Side chains at an antibody interface with ClpS

A loop phenylalanine, within reach of both antibody chains, marks this site on ClpS, the ATP-dependent Clp protease adapter protein from Alphaproteobacteria. The binder is an antibody Fv. Nothing here has been measured: all structures and effects on binding are computed.

Target sequence: MLDDERDLTTETKVRTERPKLYKVILLNDDFTPREFVTKVLQAVFRMGESEALGVMMTAHRRGACVVAVFTREVAEEKAKTATELGRQAGFPLTFTTEREE

Starting design: VH: EVQLLESGGGLVQPGGSLRLSCAASGFTFSSYDMSWVRQAPGKGLEWVSSILARRGTTYYADSVKGRFTISRDNSKNTLYLQMNSLRAEDTAVYYCAREPKLGLQTPENQWVWGQGTTVTVSS VL: QAVLTQPASLSASPGASASLTCTLRSGITLDIIAFYWYQQKPGSPPQYLLRYYSDSNKQQGSGVPSRFSGSKDASANAGILLISGLQSEDEADYYCMIISGPALVFGGGTKLTVL

Folding the sequences together gives this model.
Amino acid sequence: MLDDERDLTTETKVRTERPKLYKVILLNDDFTPREFVTKVLQAVFRMGESEALGVMMTAHRRGACVVAVFTREVAEEKAKTATELGRQAGFPLTFTTEREE
Amino acid sequence: EVQLLESGGGLVQPGGSLRLSCAASGFTFSSYDMSWVRQAPGKGLEWVSSILARRGTTYYADSVKGRFTISRDNSKNTLYLQMNSLRAEDTAVYYCAREPKLGLQTPENQWVWGQGTTVTVSS
Amino acid sequence: QAVLTQPASLSASPGASASLTCTLRSGITLDIIAFYWYQQKPGSPPQYLLRYYSDSNKQQGSGVPSRFSGSKDASANAGILLISGLQSEDEADYYCMIISGPALVFGGGTKLTVL
Repeated sequence: MLDDERDLTTETKVRTERPKLYKVILLNDDFTPREFVTKVLQAVFRMGESEALGVMMTAHRRGACVVAVFTREVAEEKAKTATELGRQAGFPLTFTTEREE
Repeated sequence: EVQLLESGGGLVQPGGSLRLSCAASGFTFSSYDMSWVRQAPGKGLEWVSSILARRGTTYYADSVKGRFTISRDNSKNTLYLQMNSLRAEDTAVYYCAREPKLGLQTPENQWVWGQGTTVTVSS
Repeated sequence: QAVLTQPASLSASPGASASLTCTLRSGITLDIIAFYWYQQKPGSPPQYLLRYYSDSNKQQGSGVPSRFSGSKDASANAGILLISGLQSEDEADYYCMIISGPALVFGGGTKLTVL
């Protein structure tokens, strides 16, 4: 029985394969209303209100916040969907993806 | 003064090609997303294509995908629409439009439309 | 099913108000949508009127009289353009638009007649 969890925790180098995971990252901007950010976090990422507020405030204070982690395809689709909701409302809201080490 | 001036329309046979141009002035062209919107005679407005300022990403309506190509030349402040394999249903006035920057609420940051250029696709 | 539905025509008297509706397709969430409104007179390009997202986030187009205003009607799942104090020059076609994914989506337009 071999479930090699060690490779997920040590380096960017691949030693044995598990599916690559990707962070979805909320970027701060000066124009998107805070309540809109929390609505998007709740709708797309299924956050509760207090968690969404925490994420939004972290992005505000630090410039960015990791929102969630998924497989590559899911992370990219959710980042695109969330970003498009911003555009739909007229806001420069941006979610990006980044490979998790 | 912000201006958009379209040109390149005309009469063309089905299957033919045309290239539309939109000359922009009075604003920093390279920083704005741009669109083509068309209006068939007696009909409403139909979005055709957009090109984003950032990275030049392009989008197309399904009705023109594969036949039309939007592009821009920031050094000439000009937006283009290459239209190939034209059909009768492409007959319309084609408007160039400047999309506002997202999030800004200044009076200068609003939609701007050109005067249009007419494309007629007919035998 | 059309993404946006506008009535084809509407008539109203000078001095009265006209309420132009722009109804979203079922399944599109009203409260996170910005509505853009345009006026078009015969032989002319469209002219931007206003954007409405919320009472605290809206934009009047340059030179557009304050008697033009936007709102949303939650019970109808619609954006609304209200034109008060109607004048004869308000007779025109009115289009709503939303951004949906990468697309700009226009309604079919409403011809407003001022009689």

Binder residues carry the label VH or VL, and numbering runs sequentially along each chain. At the start, the third VH loop lies against target F31, R87 and the stretch from G90 to P92. VL meets the target's helical residues F36, K39, R87, Q88 and A89, as well as that phenylalanine, F91. Each variant is made from the running best, initially the starting design, and compared with it.

VH L104 rests against target F31. What happens to binding with VH L104Y?

Prediction: Binding stays about the same, and leucine remains. Tyrosine meets the same target ring, so its extra bulk and hydroxyl appear to add little.

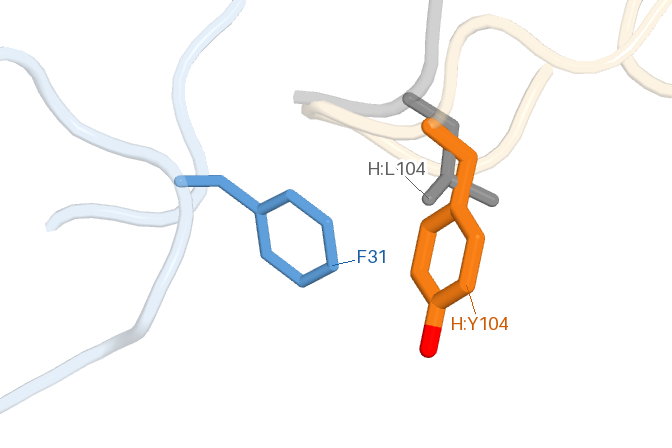
VH L104Y beside target F31, with the old side chain in gray, the new one in orange and the target in blue. Each close-up shows one of several predicted models, with close polar atoms joined by dashes; some don't hold up in repeat predictions, and the text doesn't count them.

VL N57 touches target F91. What happens to affinity when VL N57Y is introduced?

Prediction: Affinity rises, and this variant becomes the running best. Tyrosine keeps the contact with target F91 and also reaches P33. An aromatic ring probably covers these nonpolar residues better than a short, polar amide does.

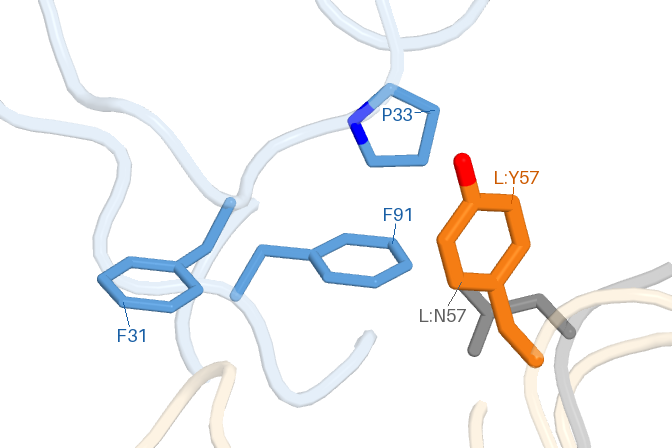
VL N57Y with target F31, P33 and F91.

VL G101 makes a backbone hydrogen bond to target R87. Does binding rise after VL G101R?

Prediction: No, it falls, so glycine stays. Arginine only grazes target E84 and Q88. The bond to R87 disappears, as does the backbone hydrogen bond between VL A34 and target Q88, suggesting that a long side chain here unsettles the neighboring loops.

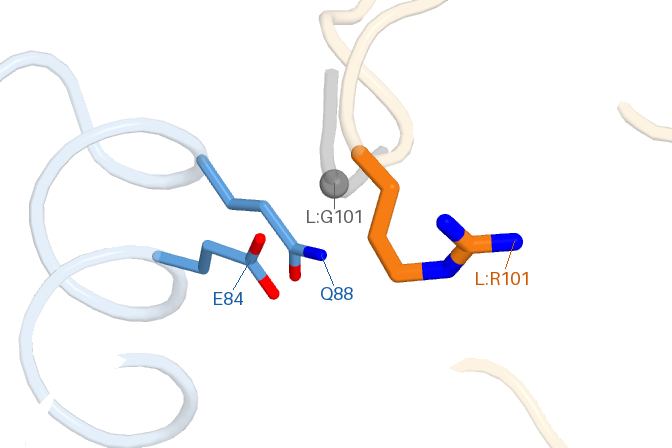
VL G101R with target E84 and Q88.

VL P102 lightly brushes target E84 and R87. How does VL P102N compare with the running best?

Prediction: It probably binds better, and it is carried forward. Asparagine has just as little direct contact, but neighboring VL G101 gains a backbone hydrogen bond to target Q88. Removing proline's constraint may let the loop settle more comfortably against the helix.

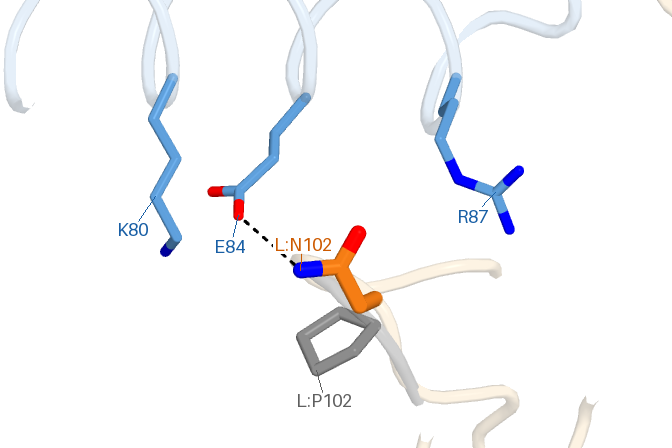
VL P102N with target K80, E84 and R87.

VL Y53 lies against target F36, A89 and F91. Is there any binding benefit from VL Y53F?

Prediction: No benefit and no harm, so tyrosine stays. Phenylalanine covers the same residues, which suggests that the hydroxyl matters little on this hydrophobic patch.

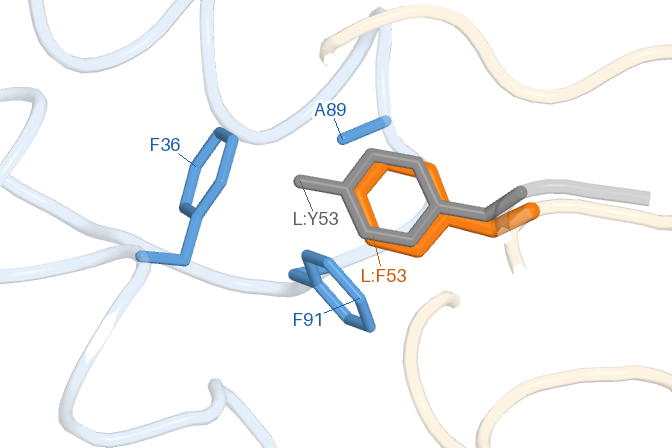
VL Y53F with target F36, A89 and F91.

Suppose VL Y53L instead removes the ring that meets target F36, A89 and F91. What happens to binding?

Prediction: Binding decreases, and the mutation is dropped. Leucine still touches target A89 and F91 but loses F36. Spanning the patch seems to take the reach of an aromatic ring as well as its hydrophobicity.

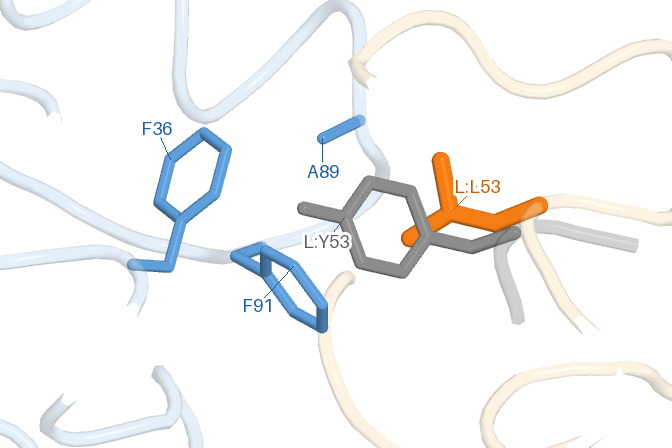
VL Y53L with target F36, A89 and F91.

VH L102 nestles among target R87, G90, F91 and P92. What happens to affinity when VH L102W is introduced?

Prediction: Affinity falls sharply, and leucine is retained. The antibody can no longer be placed reliably on the target, so there are no new contacts to interpret. Tryptophan may simply be too large for the space leucine fills.

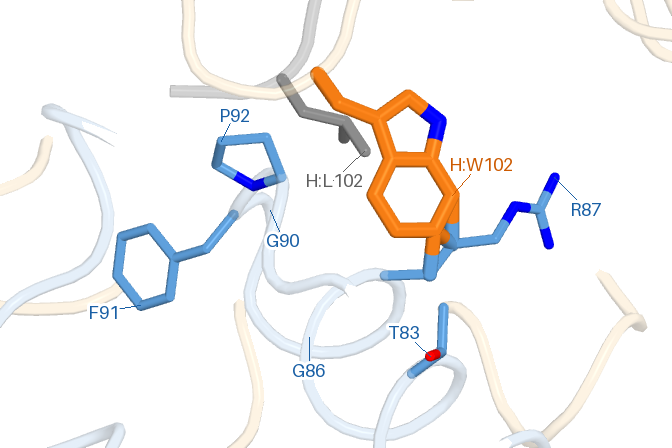
VH L102W with target T83, G86, R87, G90, F91 and P92.

VH Q105 has no consistent contact with the target. Does binding rise after VH Q105W?

Prediction: Yes, by a large margin, making this the running best. Tryptophan settles against target G90 and F91, while VL N102 gains a backbone hydrogen bond to target R87. The broad indole probably covers loop surface that glutamine leaves unused, with the target's glycine allowing a close approach.

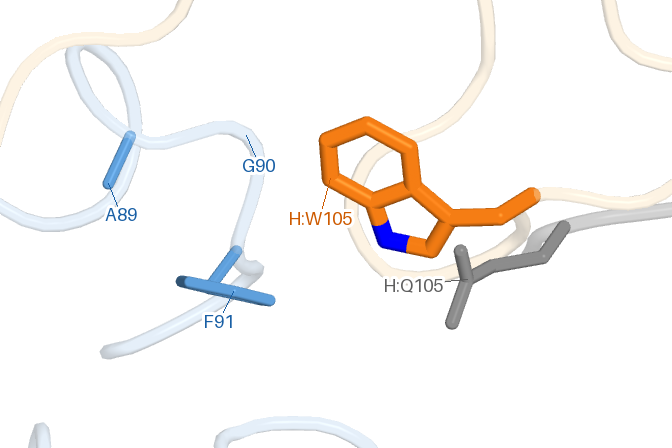
VH Q105W with target A89, G90 and F91.

VH L102 contacts target R87, G90, F91 and P92, and VL Y53 contacts target F36, A89 and F91. How does a variant with both VH L102H and VL Y53K compare with the running best?

Prediction: It probably binds far worse, and neither mutation is kept. No dependable bound arrangement emerges. Putting polar or charged groups into largely nonpolar contacts is a plausible cause, but the loss cannot be assigned to either mutation alone.

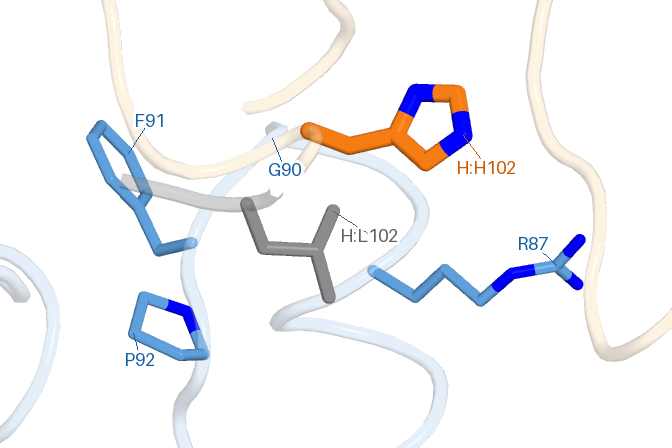
VH L102H with target R87, G90, F91 and P92, the variant overlaid on the earlier design's pose.

VL I32 touches target F36, while VL S100 only skims target Q88. Is there any binding benefit from VL I32F together with VL S100Y?

Prediction: Yes, a benefit is expected, and both mutations join the running best. The new phenylalanine contacts target F36, K39, V40, A43 and L85 and makes a backbone hydrogen bond to Q88. The tyrosine hardly engages target Q88, and VL N102 loses its bond to target R87. A ring filling the space between the helices is the likelier source of the gain, though neither mutation is made alone.

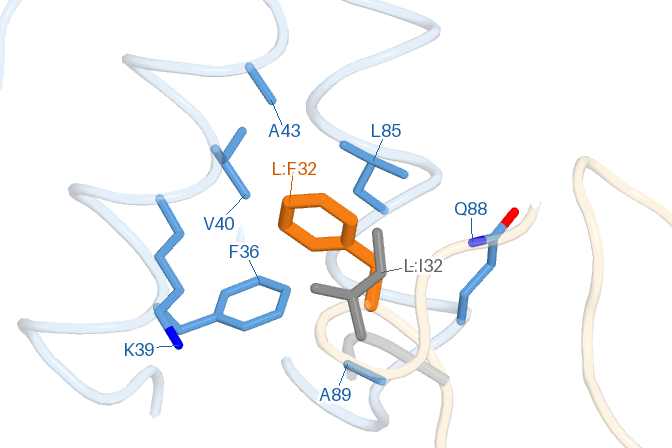
VL I32F with target F36, K39, V40, A43, L85, Q88 and A89.

VL F32 now sits among target F36, K39, V40, A43 and L85, with its backbone bond to Q88. What happens to binding with VL F32N?

Prediction: Binding decreases, so phenylalanine stays. Asparagine trades those contacts for a hydrogen bond to target K39, and VL D31 loses its salt bridge to that lysine. VL N102 regains its bond to target R87, but the polar gains apparently cannot replace the nonpolar packing.

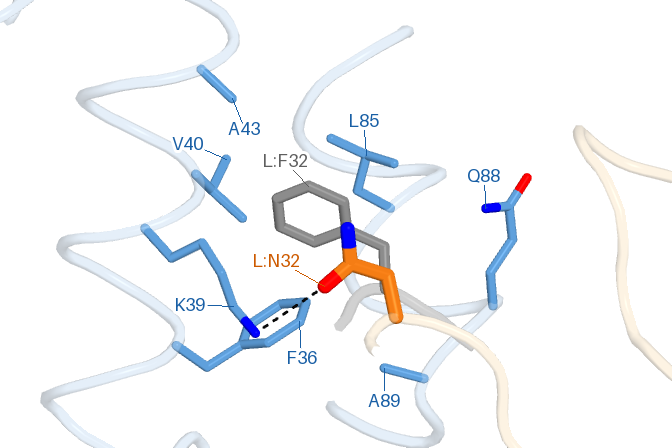
VL F32N with target F36, K39, V40, A43, L85, Q88 and A89.

VL Y53 still meets target F36, A89 and F91, now sharing F36 with VL F32. What happens to affinity when VL Y53F is introduced in this setting?

Prediction: Affinity holds steady, and tyrosine again remains. The ring keeps its contacts. The salt bridge from VL D31 to target K39 and the backbone bond from VL F32 to target Q88 both drop out, hinting that neither is essential.

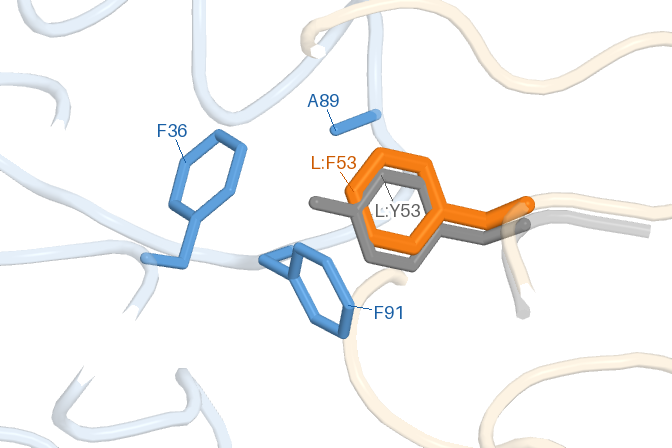
VL Y53F with target F36, A89 and F91.

VL A34 touches target A89 and bonds backbone to backbone with Q88, while VL I99 leans on target R87 and Q88. Does binding rise after VL A34L plus VL I99T?

Prediction: No, it stays flat, and neither is adopted. Both new residues preserve the old contacts. VL F32 exchanges its bond to target Q88 for one with the A89 backbone, VH W105 loses touch with target G90, and the VL D31 salt bridge disappears. These shifts may be minor or may offset each other.

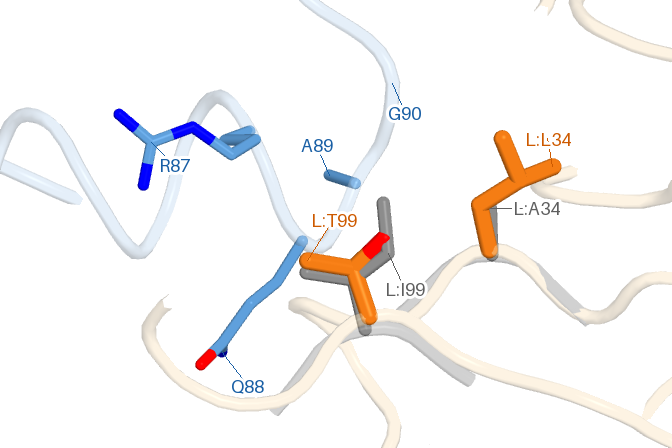
VL A34L and VL I99T with target R87, Q88, A89 and G90.

VL F32 fits against target F36, K39, V40, A43 and L85, and VL Y100 just grazes target Q88. How does VL F32D combined with VL Y100P compare with the running best?

Prediction: It probably binds far worse, and both are discarded. Aspartate keeps the backbone bond to target Q88 and takes over the salt bridge to K39 from VL D31, but the ring's packing is gone. Proline has scant contact with target Q88, and VL I99 loses its hold on that residue. A charge beside a hydrophobic patch and a stiffened loop could both contribute.

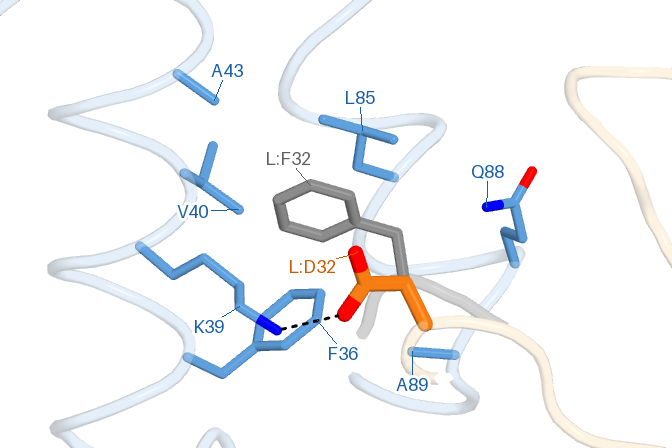
VL F32D with target F36, K39, V40, A43, L85, Q88 and A89.

VL Y100 makes only glancing contact with target Q88. Is there any binding benefit from VL Y100H?

Prediction: Neither benefit nor harm, so the running best stands. Histidine brushes target Q88 just as lightly, consistent with a side chain that contributes little directly.

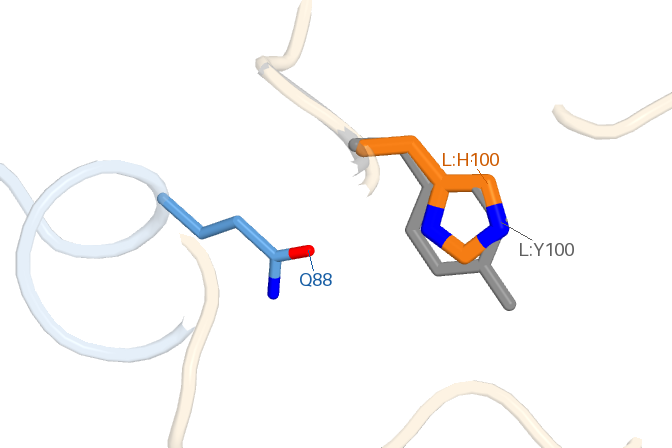
VL Y100H with target Q88.

The best design overall carries VH Q105W with VL I32F, N57Y, S100Y and P102N. It is predicted to bind far better than the start, and its interface is modelled with confidence.

Final design: VH: EVQLLESGGGLVQPGGSLRLSCAASGFTFSSYDMSWVRQAPGKGLEWVSSILARRGTTYYADSVKGRFTISRDNSKNTLYLQMNSLRAEDTAVYYCAREPKLGLWTPENQWVWGQGTTVTVSS VL: QAVLTQPASLSASPGASASLTCTLRSGITLDFIAFYWYQQKPGSPPQYLLRYYSDSYKQQGSGVPSRFSGSKDASANAGILLISGLQSEDEADYYCMIIYGNALVFGGGTKLTVL

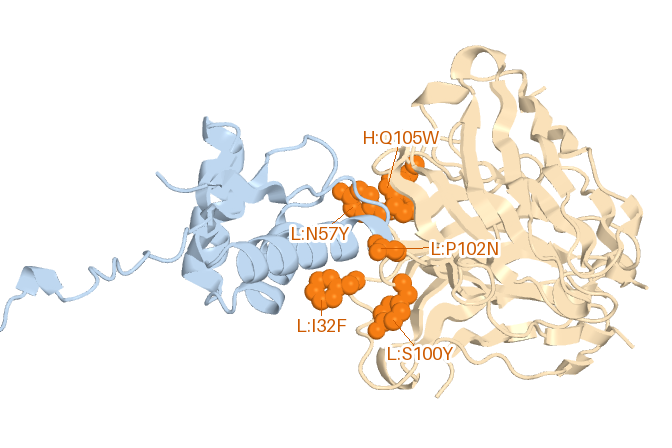
The whole final complex, with the target in pale blue, the binder in pale orange and the side chains that differ from the start as orange spheres.

What does this target want from a binder?

The predictions favor aromatic side chains over its nonpolar surfaces: tryptophan at VH 105 against target G90 and F91, tyrosine at VL 57 against target P33 and F91, and phenylalanine at VL 32 between the helices bearing target F36 and L85. At VL 53, either tyrosine or phenylalanine spans target F36, A89 and F91. Size has limits, however, and VH 102 does best with leucine among the residues tried.

Near target R87 and Q88, the predictions favor glycine at VL 101 and asparagine at VL 102, probably for the backbone shape they allow. The best design also retains the salt bridge from VH E99 to target R87 and the backbone bonds from VH G103 to target G90 and VL A34 to target Q88. VH 104 and VL 100 tolerate at least some change.

The predictions argue against tryptophan at VH 102, arginine at VL 101, losing the ring at VL 53, and trading the hydrophobic packing at VL 32 for a polar contact with target K39.